Antibody substitutions at a helical site on ribosomal protein uL29

An arginine on a helix of bacterial large ribosomal subunit protein uL29 offers a binder a positive charge, hydrogen-bond donors and a long side chain to lie against. The binder here is an antibody Fv. All structures and binding outcomes below are computational estimates, and none has been measured.

Target: MDYFKVTAKELRSKEVSELTGSVKEIQKQLASIRMDVYTAPAVGVGKTKKLKKTLARILTVANEKSLKKG

Starting Fv: VH: EVQLVQSGAEVKKPGASVKVSCKASGYTSDDYPVHWVRQAPGQGLEWIGGIYAGKSSAKYRQKFQGRVTMTADTSTSTVYMELSSLRSEDTAVYYCAREEIDDDDDPDYTFNVVWGQGTLVTVSS VL: DVQVTQSPSSLSASVGDRVTITCRSSQSPLDLDELTVISWYLHKPGKAPQLLIYEVSTRASGVPDRFSGSGSGTDFTLTISSLQPEDFATYYCMQITVDENTFGQGTKVEIK

Modelled complex:
């Protein structure tokens, strides 16, 4: 999954466990970017913004999928 | 553009049930979640639950579990919310809200929520 | 249970003022099952609510750029950079988690 070009269709095709795994991976990337921000803060801010948007999208889809399980 | 039209106001006695409808007009490309939200007089907005119409599968806030049922009729693009064992504190305006995405296969997609006009349910002796 | 607290509950302001509303979740820092996303809604008496901001900071279509959202973790903010006459309304944040949607109690923005 390209976390910078994710679509709703792609996220909806994933199981919740796979979405959870993607959350863990993105959180690791955000932590790594935080360590790099001392050297290239403008680049780190751009990547951070996009990755946080993808986290929000993943949660939104996970919430939708919880309705299907109700 | 999708519009949601809800059924008219209802007056009910305590212990009765009410069923509110929410009909989508206009063409929709996919099934999306429909949520129900209410506002009691002098109170804020309260999420009741949601339904994924294409699967007729619903989830309810724990507070309403056992009293609320959400159903869908996809042939008429209509979602229903039924609330049973009504009490005076169930007096509220009830809204349906449908999630919309303009292109689910585009990474630059946009998200929106379309709301019905609201249905006043009054529970009084 | 997830609880969401808005601050302030009400405020008085004039046209042109900068308004800031905060939204705080009762949930712990990010956990896989407790990841938090905030949306913001505007609600006027007699009208349906209107989505302003989704995914923390993304404006919905047709929403003026004077509205902005920000935040992370448990603390989130809606800012109106220059209040307009049509902005006098009640504002709600809504927290989305995997399992629940939860509105804050609302913030009423009144004319001074």
């Amino acid at each position: 999954m390209d976390y910078f070009k994710v679509t709703a269709k792609e996220l909806r095709s994933k199981e919740v466990s796979e979405l959870t795994g993607s959350v863990k991976e993105i959180q690791k990337q955000l932590a790594s970017i935080r360590m790099d921000v001392y050297t290239a803060p403008a680049v780190g801010v751009g990547k951070t913004k996009k990755l946080k948007k993808t986290l929000a999208r993943i949660l939104t889809v996970a919430n939708e999928k919880s309705l299907k399980k109700g | 553009e999708v519009q949601l039209v809800q059924s008219g106001a209802e007056v009910k006695k305590p212990g009765a049930s009410v069923k509110v409808s929410c009909k989508a007009s206009g063409y929709t490309s996919d099934d999306y979640p429909v949520h129900w939200v209410r506002q009691a007089p002098g109170q804020g907005l309260e999420w009741i639950g949601g339904i994924y119409a294409g699967k007729s599968s619903a989830k309810y806030r724990q507070k309403f579990q056992g009293r609320v049922t959400m159903t869908a009729d996809t042939s008429t693009s209509t979602v229903y919310m039924e609330l049973s064992s009504l009490r005076s504190e169930d007096t509220a305006v009830y809204y349906c809200a449908r999630e919309e995405i303009d292109d689910d296969d585009d990474p630059d997609y946009t998200f929106n929520v379309v709301w019905g006009q609201g249905t006043l349910v009054t529970v009084s002796s | 249970d997830v609880q969401v607290t808005q601050s302030p509950s009400s405020l008085s302001a004039s046209v042109g003022d900068r308004v800031t509303i905060t939204c705080r979740s009762s949930q712990s820092p990010l956990d896989l099952d407790e990841l938090t996303v905030i949306s913001w809604y505007l609600h006027k008496p007699g009208k349906a609510p209107q989505l302003l901001i989704y995914e923390v900071s993304t404006r919905a279509s047709g929403v003026p750029d004077r509205f902005s959202g920000s935040g992370s973790g448990t603390d989130f903010t809606l800012t109106i950079s220059s209040l307009q006459p049509e902005d006098f309304a009640t504002y709600y944040c809504m927290q989305i988690t995997v399992d629940e949607n939860t509105f804050g109690q609302g913030t009423k923005v009144e004319i001074k």

Numbering is sequential along each chain. Binder residues are marked VH or VL, and unmarked ones, such as that arginine, R57, belong to the target. Each step is compared with the template, the best design so far.

Q: What is the predicted consequence of VH Y109D for target engagement?

A: Probably weaker engagement. This CDR-H3 tyrosine rests against T7, A8 and R57 and hydrogen-bonds to R57. With aspartate, the complex cannot be placed reliably. Its charge complements arginine, but it is presumably too small to replace the ring.

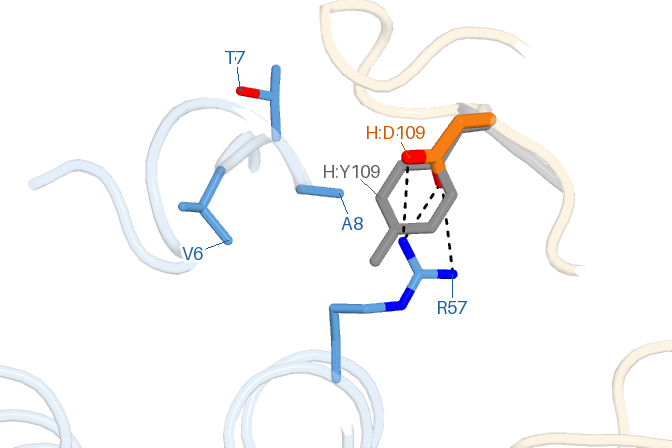
VH Y109D near target V6, T7, A8 and R57, with the old side chain gray, the new one orange and target residues blue. In every panel, a dashed line is a polar contact in that particular model; a bond that most other predictions lack is treated as absent in the text.

Q: What's the likely effect of VL V37W?

A: Likely a loss in binding. The CDR-L1 valine sits against A56 and L59, and the variant has no dependable pose. Tryptophan may be too bulky so close to the helix.

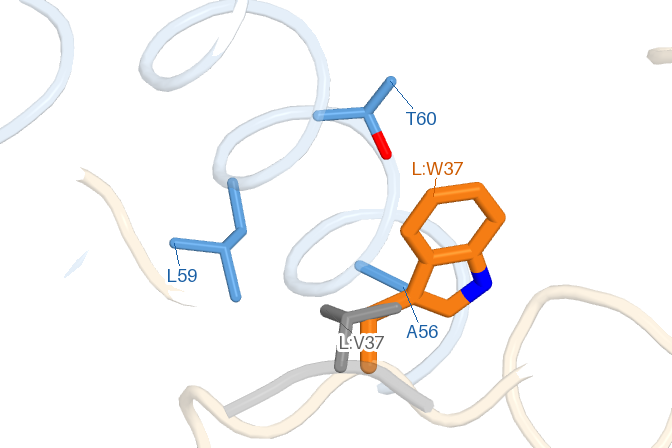
VL V37W beside target A56, L59 and T60.

Q: Does VL V98T improve binding to the target?

A: No, it is predicted to make binding worse. The CDR-L3 valine hydrogen-bonds to S66 through its backbone, and with threonine the docking becomes uncertain. Threonine has the same backbone, so that contact does not explain the loss.

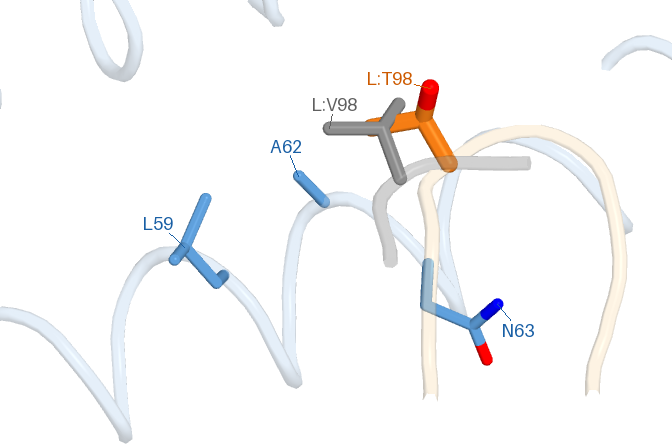
VL V98T with target L59, A62 and N63.

Q: How would you describe the impact of VH D104Y on binding?

A: Positive, most likely. This CDR-H3 position keeps its backbone-to-backbone hydrogen bonds and packing with A8 and K9. Tyrosine also reaches R12, while VH I101 comes to rest on A8. The broader packing plausibly accounts for the gain, and VH Y104 joins the template.

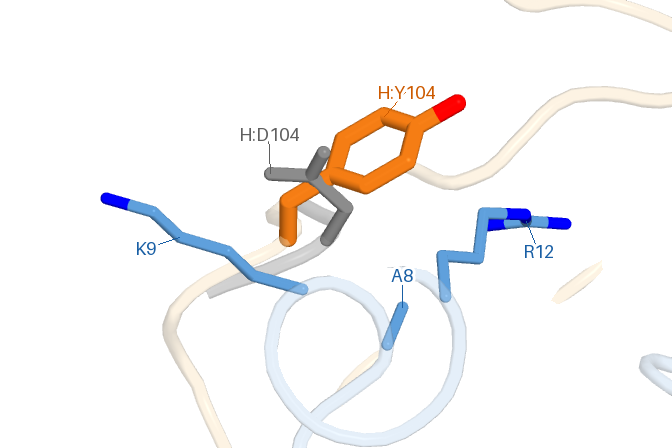
VH D104Y next to target A8, K9 and R12.

Q: Say the binder carries VH Y109K. Gain, loss, or no real change in binding?

A: A large predicted loss. The tyrosine lies on T7, A8 and R57, bonding to R57 through both backbone and side chain. Lysine yields no trustworthy pose, perhaps because it removes the ring and brings a positive charge toward the arginine.

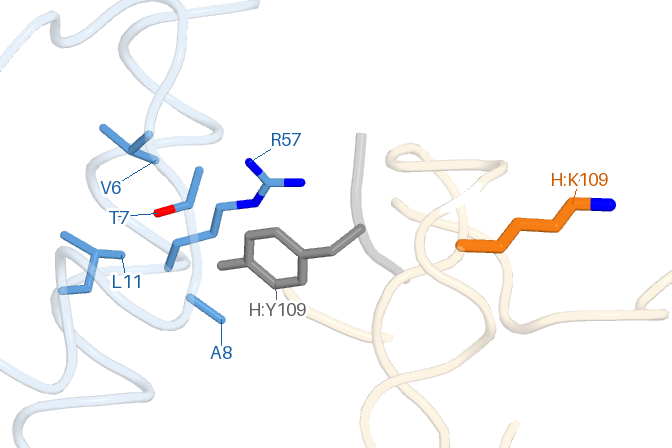
VH Y109K laid onto the earlier design's pose, with target V6, T7, A8, L11 and R57.

Q: What consequence would you predict for target engagement from VH I101Q?

A: Probably weaker engagement. The CDR-H3 isoleucine touches A8, whereas the glutamine variant cannot be positioned with confidence. A polar amide seems a poorer partner for alanine's methyl group.

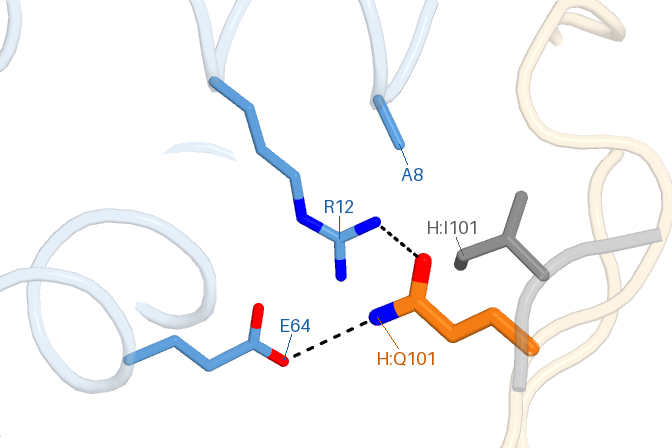
VH I101Q among target A8, R12 and E64.

Q: What's the likely effect of VH Y52D together with VH Y109L?

A: Likely a large loss in binding. One ring lies against K68 from CDR-H2, the other against T7, A8 and R57, and without them no reliable pose emerges. Leucine cannot supply the side-chain hydrogen bond to R57, but the step does not separate the two substitutions.

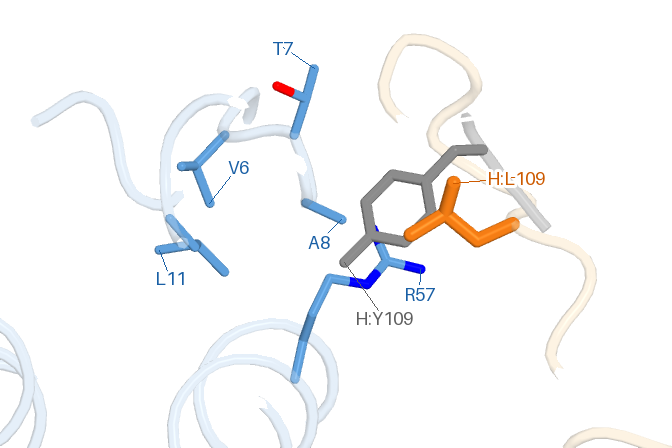
VH Y109L near target V6, T7, A8, L11 and R57.

Q: Does pairing VL E34L with VL V56N improve binding?

A: Yes, by prediction. VL position 34, in CDR-L1, has no consistent target contact before or after, and VL position 56, in CDR-L2, goes from none to grazing A56. These contacts neither explain the gain nor show which substitution matters. Both enter the template.

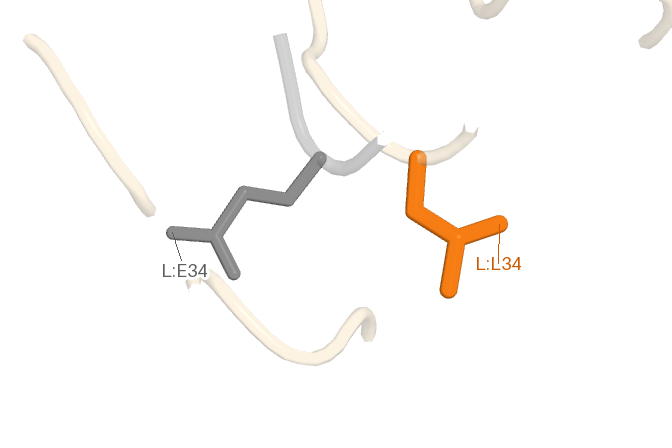
VL E34L, with no target residue close enough to be drawn.

Q: How would you describe the impact of VH Y52S plus VL V98K?

A: Negligible, most likely. Serine still meets K68 as the tyrosine does, and lysine, like valine, only brushes L59, A62, N63 and S66. The similar contacts fit a neutral result, though opposing effects could cancel. Neither substitution is kept.

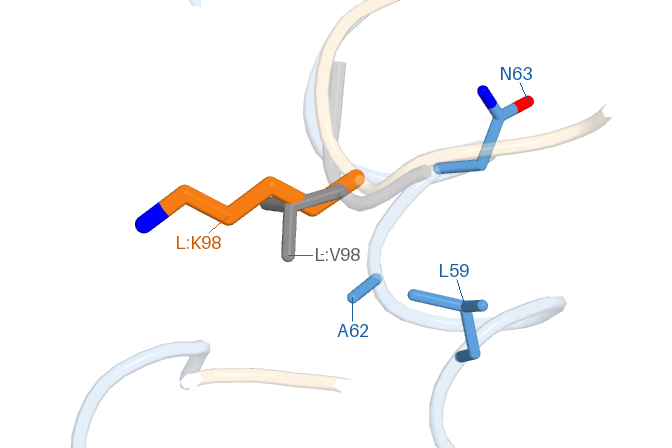
VL V98K alongside target L59, A62 and N63.

Q: Say VH K55D goes into the binder. Gain, loss, or no real change?

A: A predicted gain. Both side chains only skim K68 from CDR-H2, and VH S57 loses its hydrogen bonds to the backbone of L67 and K68. Direct contacts therefore offer no explanation, but exchanging a positive charge for a negative one near a lysine may help. The template takes VH D55.

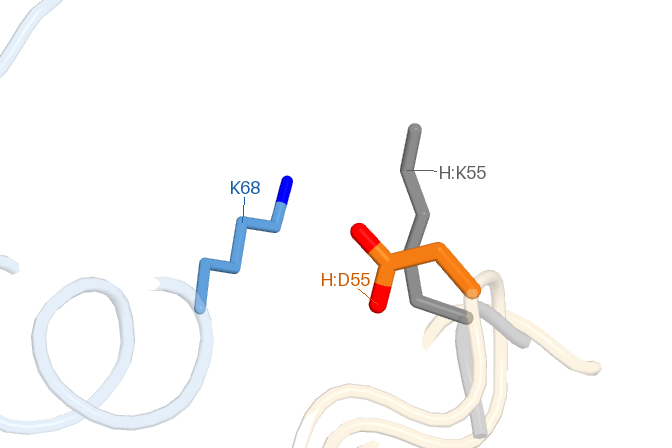
VH K55D beside target K68.

Q: What is the predicted consequence of VH S57E for target engagement?

A: Probably weaker engagement. Serine and glutamate both lie against K68, so the contacts leave the loss unexplained. An added negative charge near this lysine is evidently no guarantee of improvement.

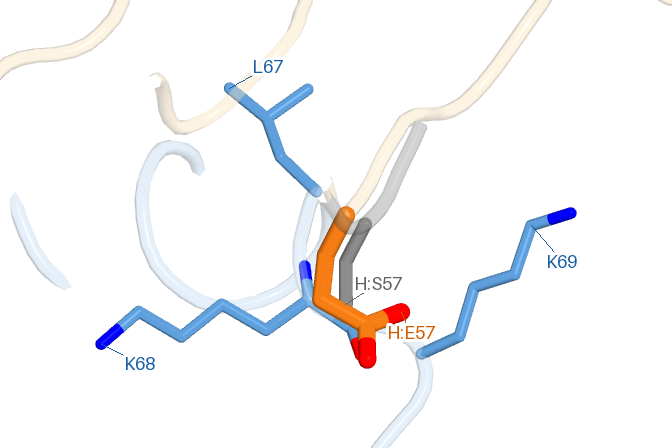
VH S57E with target L67, K68 and K69.

Q: What's the likely effect of VH Y109F?

A: Likely a large loss in binding. Phenylalanine retains the ring that meets T7, A8 and R57, yet the complex no longer has a dependable pose. Only the hydroxyl is missing, which suggests that its hydrogen bond to R57 is central.

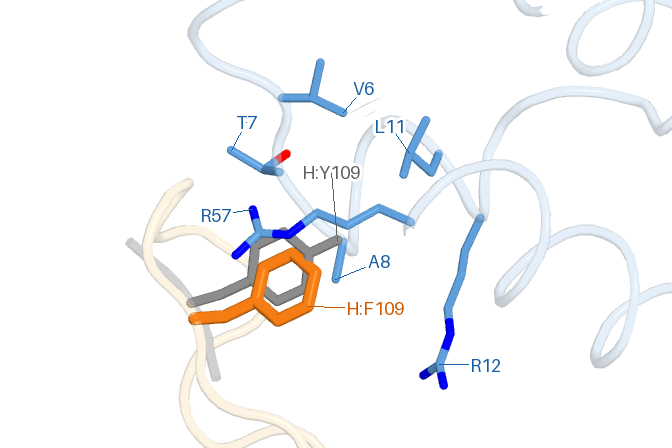
VH Y109F amid target V6, T7, A8, L11, R12 and R57.

Q: Does VH Y104D combined with VL V98I improve binding?

A: No, binding is expected to worsen. Aspartate keeps the backbone bonds to A8 and K9 but stops packing against A8, while the VL side chain shifts from L59 to A62. VH I101 leaves R12 and VH D105 loses its salt bridge to K9, although VH Y32 now meets R12 and VL L35 meets L59. The earlier gain from VH D104Y makes its reversal a plausible cause, but the VL substitution may contribute.

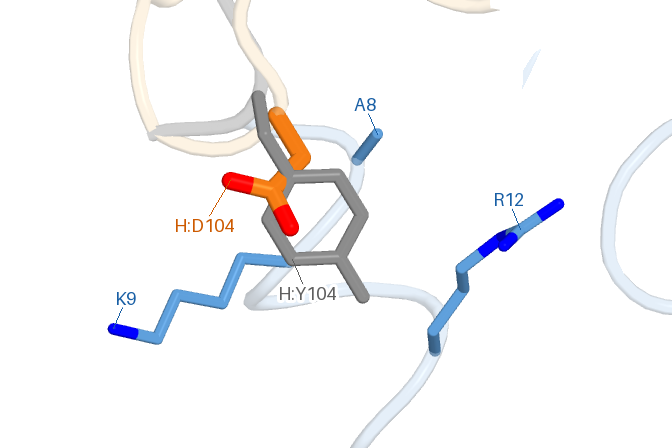
VH Y104D near target A8, K9 and R12.

Q: How would you describe the impact of VH I51R on binding?

A: Positive, most likely. Isoleucine and arginine alike make only glancing contact with L67, but their CDR-H2 neighbors change. VH D55 settles against K68, VH S57 trades packing on K68 for a hydrogen bond to its backbone, and VH K59 bonds to S66. The arginine may act indirectly by adjusting the loop, and it joins the template.

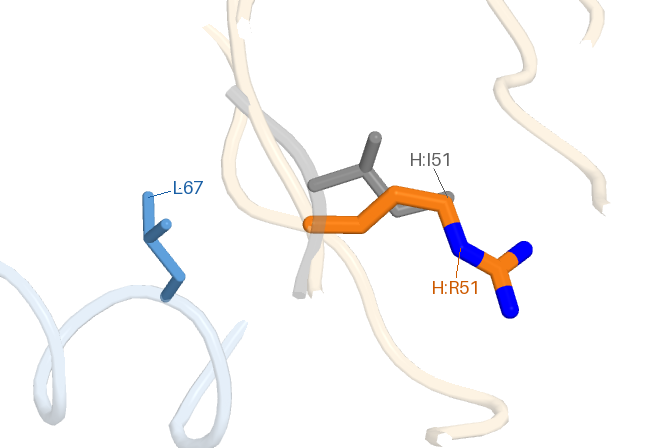
VH I51R next to target L67.

Q: Say VH Y109D is made in this template. Gain, loss, or no real change?

A: A large predicted loss. The tyrosine's contacts with T7, A8 and R57 vanish, and aspartate finds no lasting replacement. VH Y104 also loses its backbone bond to A8, VH D105 its salt bridge to K9, and VH P107 its backbone bond to R57. The tyrosine appears to brace much of CDR-H3, and it stays.

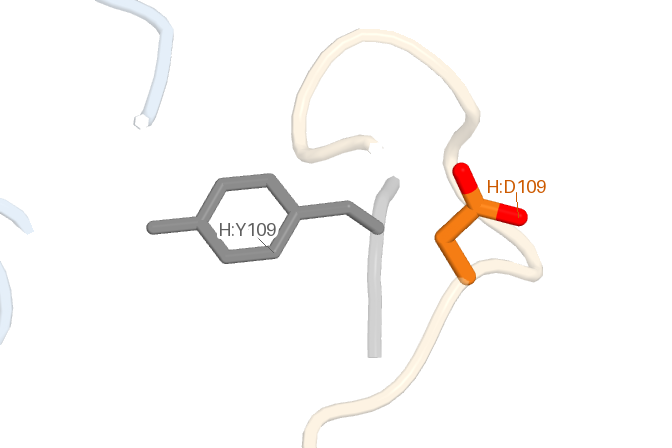
VH Y109D with the old binder laid onto the new pose and no target residue near enough to be drawn.

The best design overall carries VH I51R, VH K55D, VH D104Y, VL E34L and VL V56N. Its predicted binding ranks far above that of the starting Fv, and its interface is modelled with confidence.

Final Fv: VH: EVQLVQSGAEVKKPGASVKVSCKASGYTSDDYPVHWVRQAPGQGLEWIGGRYAGDSSAKYRQKFQGRVTMTADTSTSTVYMELSSLRSEDTAVYYCAREEIDDYDDPDYTFNVVWGQGTLVTVSS VL: DVQVTQSPSSLSASVGDRVTITCRSSQSPLDLDLLTVISWYLHKPGKAPQLLIYENSTRASGVPDRFSGSGSGTDFTLTISSLQPEDFATYYCMQITVDENTFGQGTKVEIK

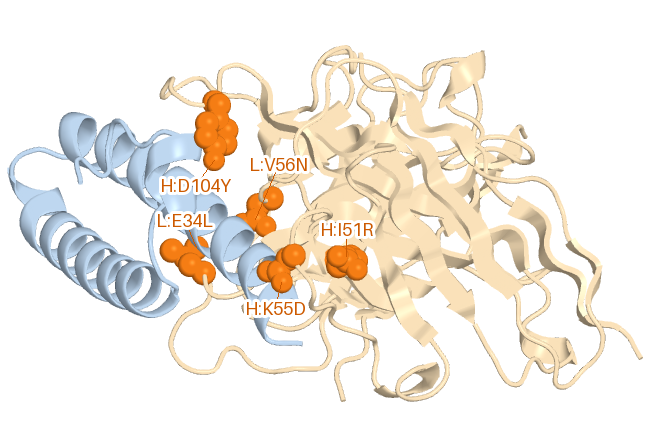
The whole final complex, with the target pale blue, the binder pale orange and side chains that differ from the start as orange spheres.

Above all, the predictions favor tyrosine at VH 109, with its ring against T7, A8 and R57 and its hydroxyl available to R57. The backbone of VH P107 and a salt bridge from VL E55 also hold that arginine. Along A8, K9 and R12, they favor tyrosine at VH 104 and nonpolar isoleucine at VH 101, with acidic VH D105 pairing with K9.

Near L67 and K68, the preferred CDR-H2 has arginine at VH 51, aspartate at VH 55 and a small serine at VH 57. A compact valine at VL 37 suits A56 and L59, CDR-L3 supplies hydrogen bonds to N63, and VL L34 and VL N56 are supported only as a pair. The predictions argue against replacing VH Y109, even with phenylalanine, and against tryptophan at VL 37, threonine at VL 98, glutamine at VH 101 and glutamate at VH 57.